Predicted binding of a nanobody to a DUF305 domain-containing protein

The target is a DUF305 domain-containing protein from Bordetella, and the binder is a nanobody, with each chain numbered sequentially.

Target sequence: MPTQAQQTAAPAGGAVSAQHDKAMGELAGADKDFLENAAQSGHFEIEGSKLALEKSGNADVKTFAQKMIDEHGKVGAALAALAKQKGYDAPSGPSLMQQAKLKTLDMSDDGFDKRYAEMVGVTAHEDAVTLFRKASEEAKDPDVKAFAAKTLPALKEHLTASRALQSKVGGGK

Starting binder sequence: QVQLVESGGGLVQAEGSLRLSCLVSGDISGGYLMGWYRQAPGKQREFVARIRSYGLIRYADSVRGRFTISKDNSKKTLYLQMGSLQPEDTAVYYCRLIDYGDYWGQGTQVTVSS

Folding the sequences together gives this model.
């Protein structure tokens, strides 16, 4: 009787399942850090933009803020699903440092629009573009890498829009 | 998709107390912003109090120390405990929620008599 029949019959399902479980069960530390930082960044954008809807009387600020809530909401949902698929529960809110920045922004009365456009608009998106570009090039997990690459164009568009907003509200650059 | 229903308004004597409630129907995120606004006869709508999902609270100067905003996430309800009420607090009180959208309730009348 052929010994090849025993080898092919026994391992086909089990070997594929074991390889698949191992590959899906391991997330490199840098990929986990990306998912964590990206989730917190998205929450920061959304929370800051809700403050802008509350406090700003400027139509351009409100339009930008609503766009940030909508688009970072979608990105955040996709990120959370990807992270969970990889066995990681991504943060559900901004970091402690970002919460402190939101408190400072919330306490602004004069100059709220300028500070919002600078902090939540330009600076946060410059950081996000850098973060996602690095992951799009260097992430080990192919799904994480693809997510970063897919999202990066929207973040670049957001950065451009934030710089235009900053000019309109008198923020300088 | 999200709706806000205020309750708890009514007529109260000066120095009295009322508790307003705002029931949220629909799904809201973990990063919401909720607050109370009021509009007195012949005046523009003004800010009263706001609470964020992380407990950061802000009050208008005119109500600080007399009003307390709070929420119960399990009941999806925002509260405004109003104490030391004065005739100047007479207004329609509105609940507002900023989440993925910007939502307002229909308001509840508070009348403070001398």
């Amino acid at each position: 009787m052929p010994t090849q029949a025993q080898q092919t019959a026994a391992p086909a399902g089990g070997a594929v399942s074991a390889q698949h479980d191992k590959a899906m069960g391991e997330l490199a530390g840098a990929d986990k850090d990306f998912l964590e930082n990206a989730a917190q960044s998205g929450h920061f954008e959304i929370e800051g933009s809700k403050l802008a809807l509350e406090k700003s009387g400027n139509a351009d600020v409100k339009t930008f803020a609503q766009k940030m809530i909508d688009e970072h909401g979608k990105v955040g949902a996709a990120l959370a699903a990807l992270a969970k698929q990889k066995g990681y529960d991504a943060p559900s809110g901004p970091s402690l440092m970002q919460q402190a920045k939101l408190k400072t922004l919330d306490m602004s009365d004069d100059g709220f629009d300028k500070r919002y456009a600078e902090m939540v608009g330009v600076t946060a998106h410059e950081d996000a573009v850098t973060l996602f570009r690095k992951a799009s090039e260097e992430a080990k997990d192919p799904d994480v890498k693809a997510f970063a690459a897919k999202t990066l164009p929207a973040l670049k568009e957001h950065l451009t829009a934030s710089r235009a907003l900053q000019s309109k509200v008198g923020g300088g650059k | 998709q999200v709706q806000l229903v205020e309750s708890g308004g009514g007529l109260v004597q000066a120095e009295g107390s009322l508790r307003l409630s705002c029931l949220v129907s629909g799904d809201i995120s973990g990063g919401y912003l909720m607050g109370w606004y009021r509009q007195a006869p012949g005046k523009q709508r003004e800010f009263v109090a706001r609470i964020r999902s992380y407990g950061l609270i802000r009050y208008a100067d005119s109500v600080r120390g007399r009003f307390t905003i709070s929420k119960d996430n399990s009941k999806k309800t925002l509260y405004l405990q109003m104490g030391s009420l004065q005739p100047e607090d007479t207004a329609v009180y509105y609940c507002r929620l900023i989440d993925y959208g910007d939502y307002w309730g229909q308001g509840t009348q508070v009348t403070v008599s001398s």

Everything that follows, structures and outcomes alike, is computed from a model's view of the interface; none of it is measured.

Trial 1. Assume L33V + R96K were introduced into the starting design. Is binding to the target predicted to drop?

Prediction: Yes, it is predicted to drop, and the running best stays as it is. Binder Leu33, in CDR1, rests against target Lys50, Leu51 and Glu54. Binder Arg96, in CDR3, makes only slight contact with target Leu53 and Glu54. The variant's modelled pose is too uncertain to show new contacts. Valine is smaller than leucine, so it may fill the space less well, but the two substitutions came together and neither can be blamed alone.

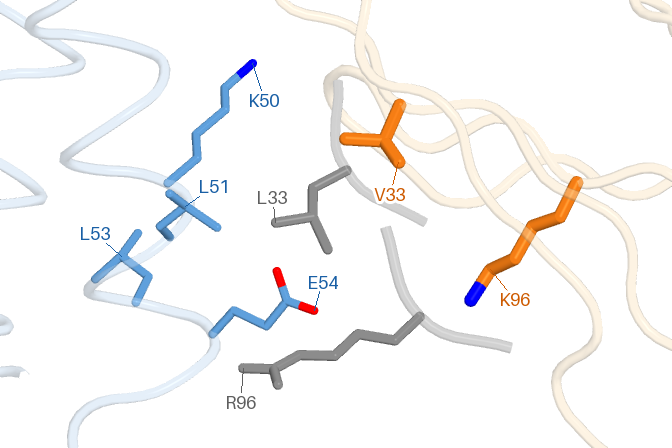
L33V + R96K, with the old side chains in gray, the new ones in orange and target residues Lys50, Leu51, Leu53 and Glu54 in blue. Each close-up shows one of several predicted models, with close polar atoms joined by dashes; the text goes by what most predictions agree on, which may be fewer bonds.

Trial 2. True or false: Y100L would boost the binder's affinity for the target.

Prediction: False; affinity goes down, and the running best is unchanged. Tyr100 sits in CDR3, where its side chain lies against target Ile69 and Gly73 while its backbone hydrogen-bonds to target Gln66. The model gives no reliable position for Leu100. One inference is that leucine, smaller and not aromatic, covers that patch less well.

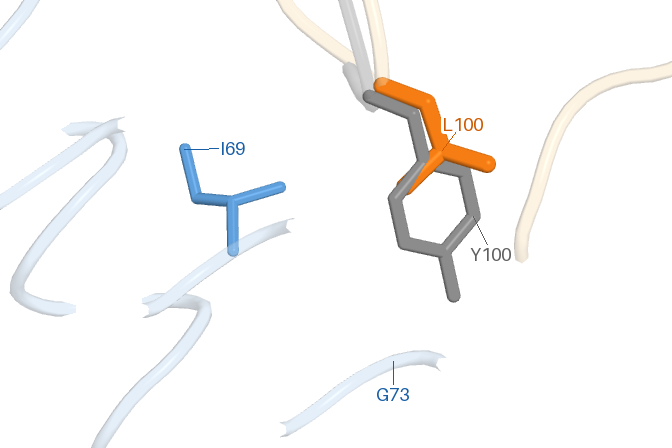
Y100L beside target residues Ile69 and Gly73.

Trial 3. In a hypothetical where the running best acquires G31Q + Y100R, which direction would binding move?

Prediction: Upward, most likely, and both substitutions are carried forward. In CDR1, Gly31 offers only a backbone hydrogen bond to target Lys50. Gln31 keeps that bond, and its side chain adds hydrogen bonds to His43, including one to that residue's backbone, and contact with His43, Ile46 and Glu47. In CDR3, Arg100 keeps the backbone hydrogen bond to Gln66 but gives up tyrosine's contact with Ile69 and Gly73. The likeliest help is glutamine's polar side chain, which glycine lacks, though the pair was never separated.

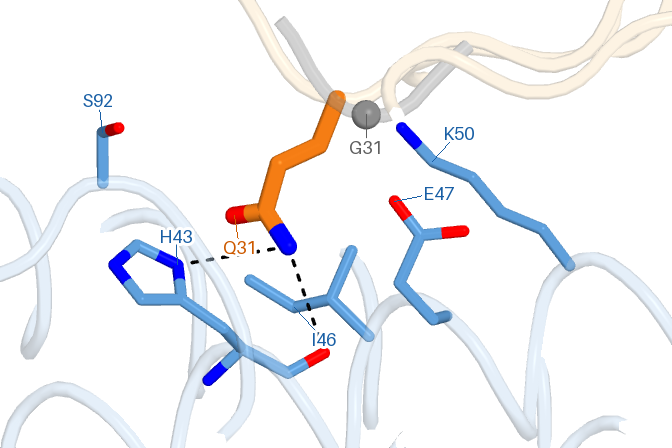
G31Q, with target residues His43, Ile46, Glu47, Lys50 and Ser92.

Trial 4. Does I98V cost us anything in binding to the target?

Prediction: Yes, binding is lost, and the running best stands. Ile98, in CDR3, is in contact with target Lys50, Leu53 and Glu54. Valine is also greasy and branched, but smaller. Its modelled placement is not trustworthy enough to list contacts, so the reason is an inference: the shorter side chain probably fills this spot less completely.

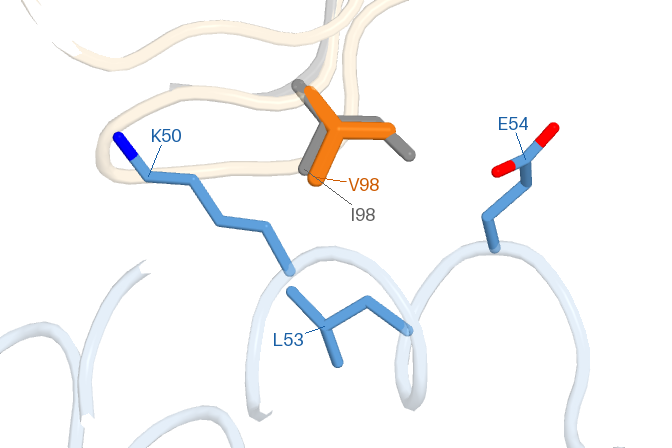
I98V beside target residues Lys50, Leu53 and Glu54.

Trial 5. Quick sanity check on I98H: gain, loss, or wash?

Prediction: Loss, and a large one; Ile98 stays in the running best. The isoleucine touches the same three target residues, Lys50, Leu53 and Glu54. Histidine puts a polar ring where an apolar side chain had been, and the model cannot settle where it goes. The poor match between that polarity and Leu53 is a plausible cause.

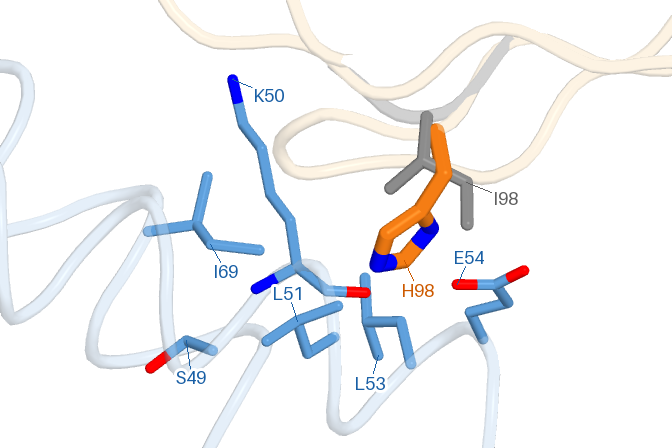
I98H laid onto the earlier design's pose, near target residues Ser49, Lys50, Leu51, Leu53, Glu54 and Ile69.

Trial 6. Assume D102N were introduced. Is binding to the target predicted to drop?

Prediction: Yes, predicted to drop, so the running best keeps Asp102. This CDR3 residue only grazes target Leu53, and the variant has no dependable pose. Asparagine is close to aspartate in size but carries no negative charge. The loss of charge may matter, yet the contacts show no partner for it and do not explain the result.

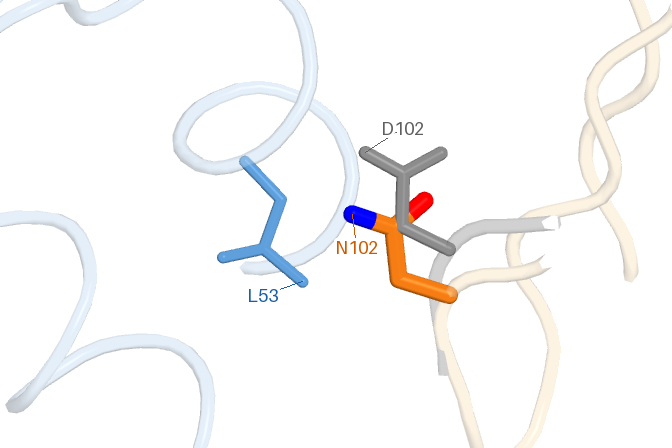
D102N near target residue Leu53.

Trial 7. True or false: L33R + R96K would boost the binder's affinity for the target.

Prediction: False; affinity goes down, and by a large margin, so neither substitution is kept. In the running best, Leu33 rests against target Glu54, while Arg96 lightly meets Leu53 and Glu54. No firm contacts can be read for Arg33 or Lys96. Swapping an apolar leucine for a long, charged arginine is a plausible source of trouble, even with an acidic residue nearby. Still, R96K came along too, so the blame is shared.

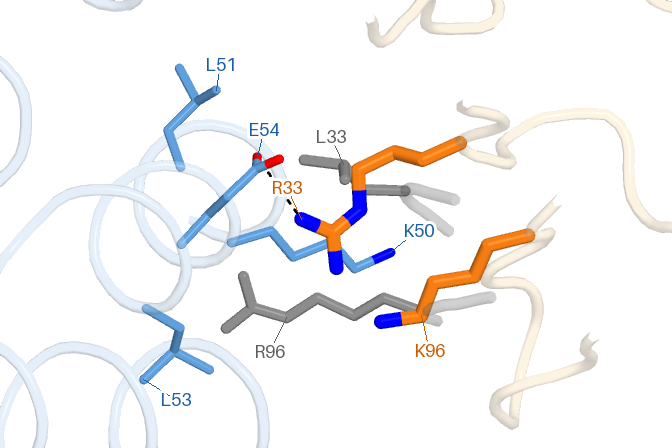
L33R + R96K, with target residues Lys50, Leu51, Leu53 and Glu54.

Trial 8. In a hypothetical where the running best acquires Q31L + Y54F, which direction would binding move?

Prediction: Downward, most likely; the running best keeps Gln31 and Tyr54. Leu31 still touches target His43 and keeps the backbone hydrogen bond to Lys50, but the side-chain hydrogen bonds to His43 are gone. In CDR2, Phe54 loses tyrosine's hydrogen bond to the backbone of Ser92, though it lies against Glu47, Pro94, Gln99 and Leu102. Elsewhere, binder Arg52 gains a salt bridge with Asp106. Leucine's inability to hydrogen-bond through its side chain is one likely reason, but the trial does not isolate it.

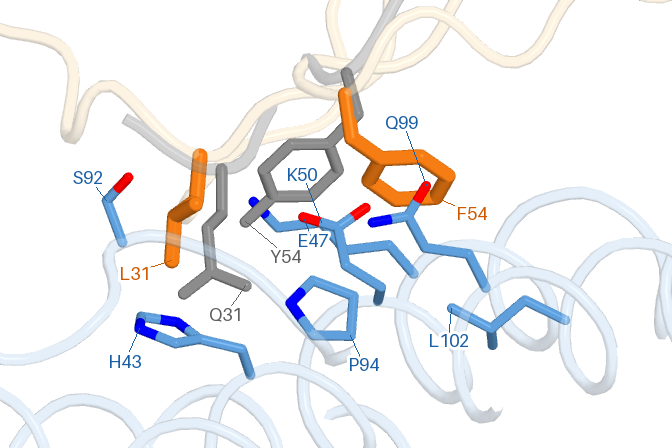
Q31L + Y54F, with target residues His43, Glu47, Lys50, Ser92, Pro94, Gln99 and Leu102.

Trial 9. Does R96M cost us anything in binding to the target?

Prediction: Yes, binding is lost, heavily, and Arg96 remains in the running best. This time the CDR3 position is changed alone. Arg96 has only light contact with target Leu53 and Glu54, and Met96 has no reliable modelled pose. Methionine is long but uncharged, so losing a positive charge near Glu54 may be the problem. Such slight contacts do not account for so large a fall.

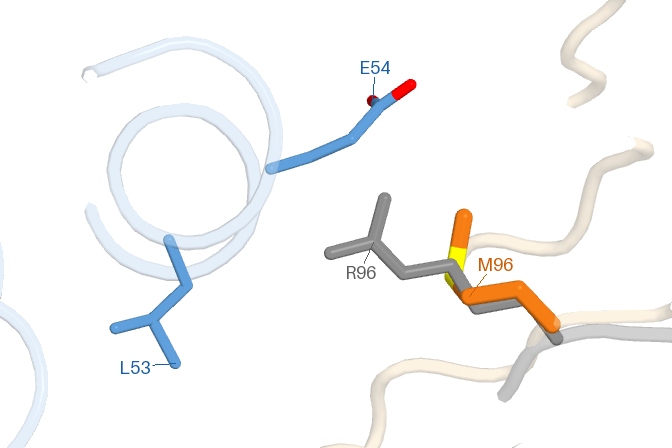
R96M beside target residues Leu53 and Glu54.

Trial 10. Quick sanity check on R52F: gain, loss, or wash?

Prediction: Gain, and Phe52 joins the running best. Position 52 is in CDR2, and both the old arginine and the new phenylalanine lie against target Leu51. The improvement comes even though hydrogen bonds from binder Tyr37 to Glu54 and from Tyr54 to the backbone of Ser92 disappear. A reasonable inference is that an apolar aromatic ring suits Leu51 better than a charged side chain does.

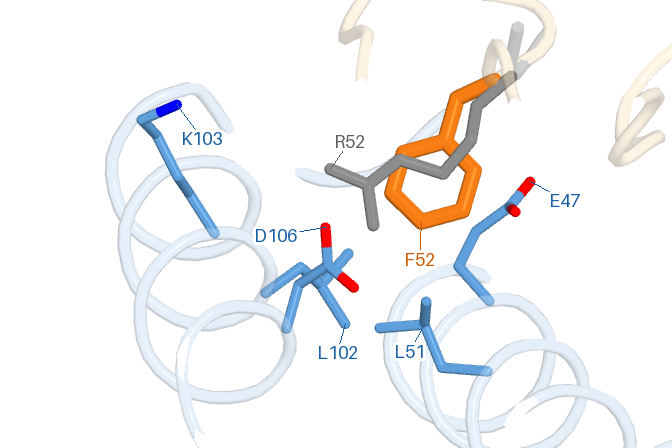
R52F, with target residues Glu47, Leu51, Leu102, Lys103 and Asp106.

Trial 11. Assume S29P + R58F were introduced. Is binding to the target predicted to drop?

Prediction: Yes, predicted to drop, and sharply; the running best is untouched. Ser29, in CDR1, has only a light touch on target Lys50. Arg58, in CDR2, forms salt bridges with Asp106 and Asp109, despite sitting near the like-charged Lys55. Phenylalanine cannot form those salt bridges, which probably hurts. The variant's pose is unclear, however, and S29P may contribute.

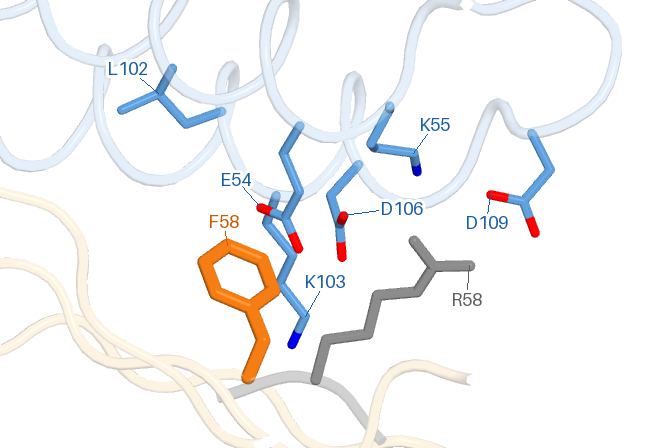
R58F, with target residues Glu54, Lys55, Leu102, Lys103, Asp106 and Asp109.

Trial 12. True or false: I28V would boost the binder's affinity for the target.

Prediction: False; affinity stays level, and the running best keeps Ile28. Neither isoleucine nor valine at this CDR1 position has a lasting contact with the target. A few contacts appear elsewhere, including a hydrogen bond from binder Tyr37 to target Glu54, without a predicted benefit. Trimming a side chain that touches nothing on the target likely has little to change.

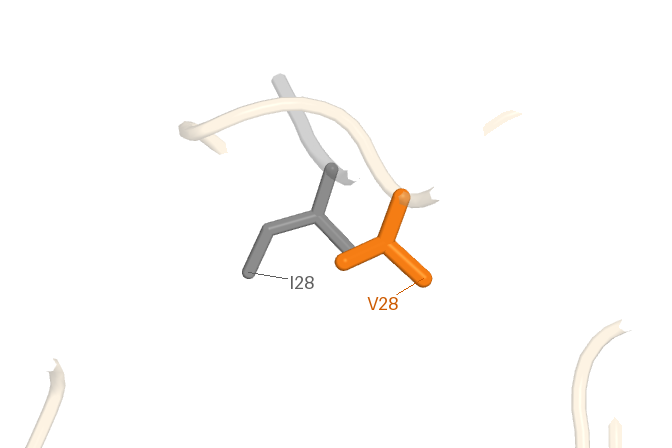
I28V, with no target residue close enough to be drawn.

Trial 13. In a hypothetical where the running best acquires I98F, which direction would binding move?

Prediction: Downward, most likely, and a long way; Ile98 is retained. It still lies against target Lys50, Leu53 and Glu54. Phenylalanine is apolar too, but it is larger and flat, and the model finds no dependable place for it. The probable fault is bulk: the site seems to want a greasy side chain of isoleucine's size.

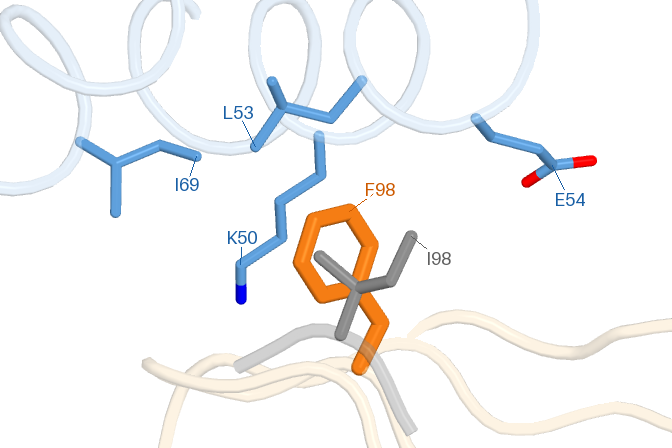
I98F beside target residues Lys50, Leu53, Glu54 and Ile69.

Trial 14. Does Y54I cost us anything in binding to the target?

Prediction: No, it gains binding, by a large margin, and Ile54 enters the running best. Tyr54, in CDR2, lies against target Glu47, Pro94 and Gln99, whereas Ile54 merely brushes Glu47, Gln99 and Leu102. Around it, binder Phe52 now meets Glu47 and Ser29 hydrogen-bonds to Lys50, while the salt bridge from Arg58 to Asp106 is lost. The smaller side chain may leave its neighbors more room, but these mixed contacts do not explain the size of the gain.

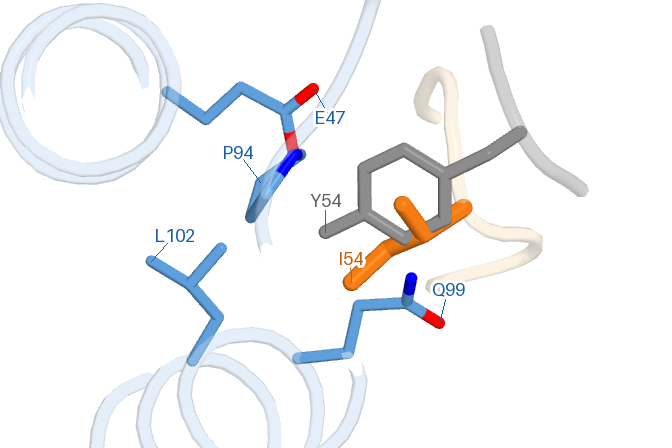
Y54I, with target residues Glu47, Pro94, Gln99 and Leu102.

Trial 15. Quick sanity check on R96F: gain, loss, or wash?

Prediction: Loss, and a large one, so the running best keeps Arg96. The arginine's light contact with target Leu53 and Glu54 is replaced by no lasting contact at all. In CDR1, Ser29 loses its hydrogen bond to Lys50, and Gln31 loses its hydrogen bond to the backbone of His43. As with methionine, the positive charge near Glu54 is gone, which may be part of the reason.

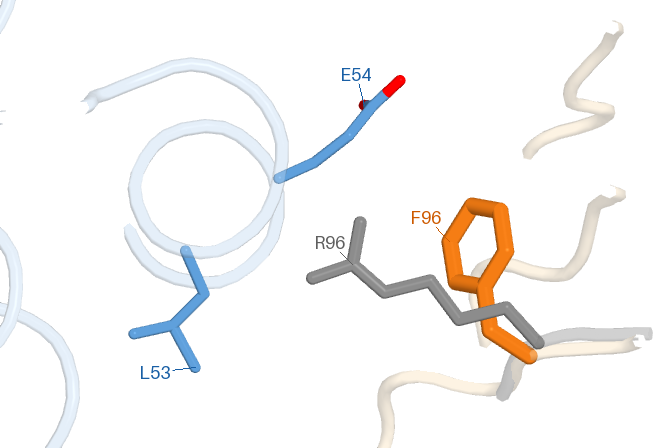
R96F beside target residues Leu53 and Glu54.

Trial 16. Assume R96W were introduced. Is binding to the target predicted to drop?

Prediction: Yes, predicted to drop, again by a large margin, and Arg96 stays. Trp96 actually gains firmer contact with target Glu54 than arginine has, while binder Leu33 loses its contact with Leu51. More contact at one residue is evidently not enough here. A bulky, uncharged ring is probably a poor replacement for a positive charge beside Glu54.

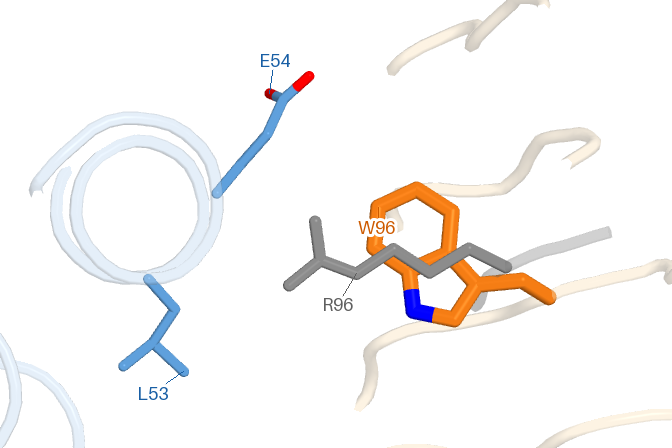
R96W beside target residues Leu53 and Glu54.

The overall best is therefore the design that emerged from trial 14. It carries G31Q, R52F, Y54I and Y100R, and its predicted binding is far better than that of the starting design.

Final binder sequence: QVQLVESGGGLVQAEGSLRLSCLVSGDISGQYLMGWYRQAPGKQREFVARIFSIGLIRYADSVRGRFTISKDNSKKTLYLQMGSLQPEDTAVYYCRLIDRGDYWGQGTQVTVSS

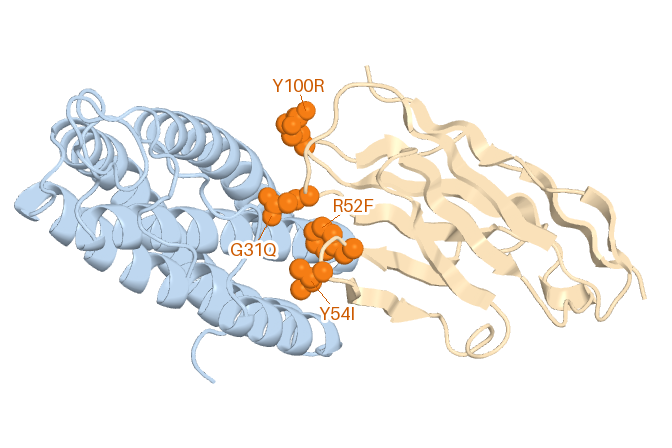
The whole final complex, with the target in pale blue, the binder in pale orange and the side chains that differ from the start as orange spheres.

What, then, does this target want from a binder? The predictions favor a greasy center framed by charged and polar contacts. At the center, position 98 favors isoleucine: the smaller valine, the polar histidine and the bulkier phenylalanine all lose on their own. Phe52 is favored over arginine, and in the final model it meets Glu47, Lys50 and Leu51. Leu33 is best left alone, though both of its replacements were tried together with R96K.

Around that center, charge matters. Binder Arg50 pairs with target Glu54 and Asp106, Arg58 with Asp109, and Asp99 with Lys50. Positions 50 and 99 were never varied, and R58F was tried only with S29P. Arg96 deserves protection: methionine, phenylalanine and tryptophan each lose heavily, while lysine was never tested alone. Asp102 is also favored over asparagine, for reasons the contacts leave open.

At position 31, a polar glutamine that reaches His43 and Glu47 looks useful, but it arrived with Y100R, so their shares of the gain remain unknown. Position 54 favors isoleucine over tyrosine, a reminder that fewer direct contacts can accompany better predicted binding. Position 28 tolerates valine. Above all, avoid resizing Ile98 or removing the charge at Arg96.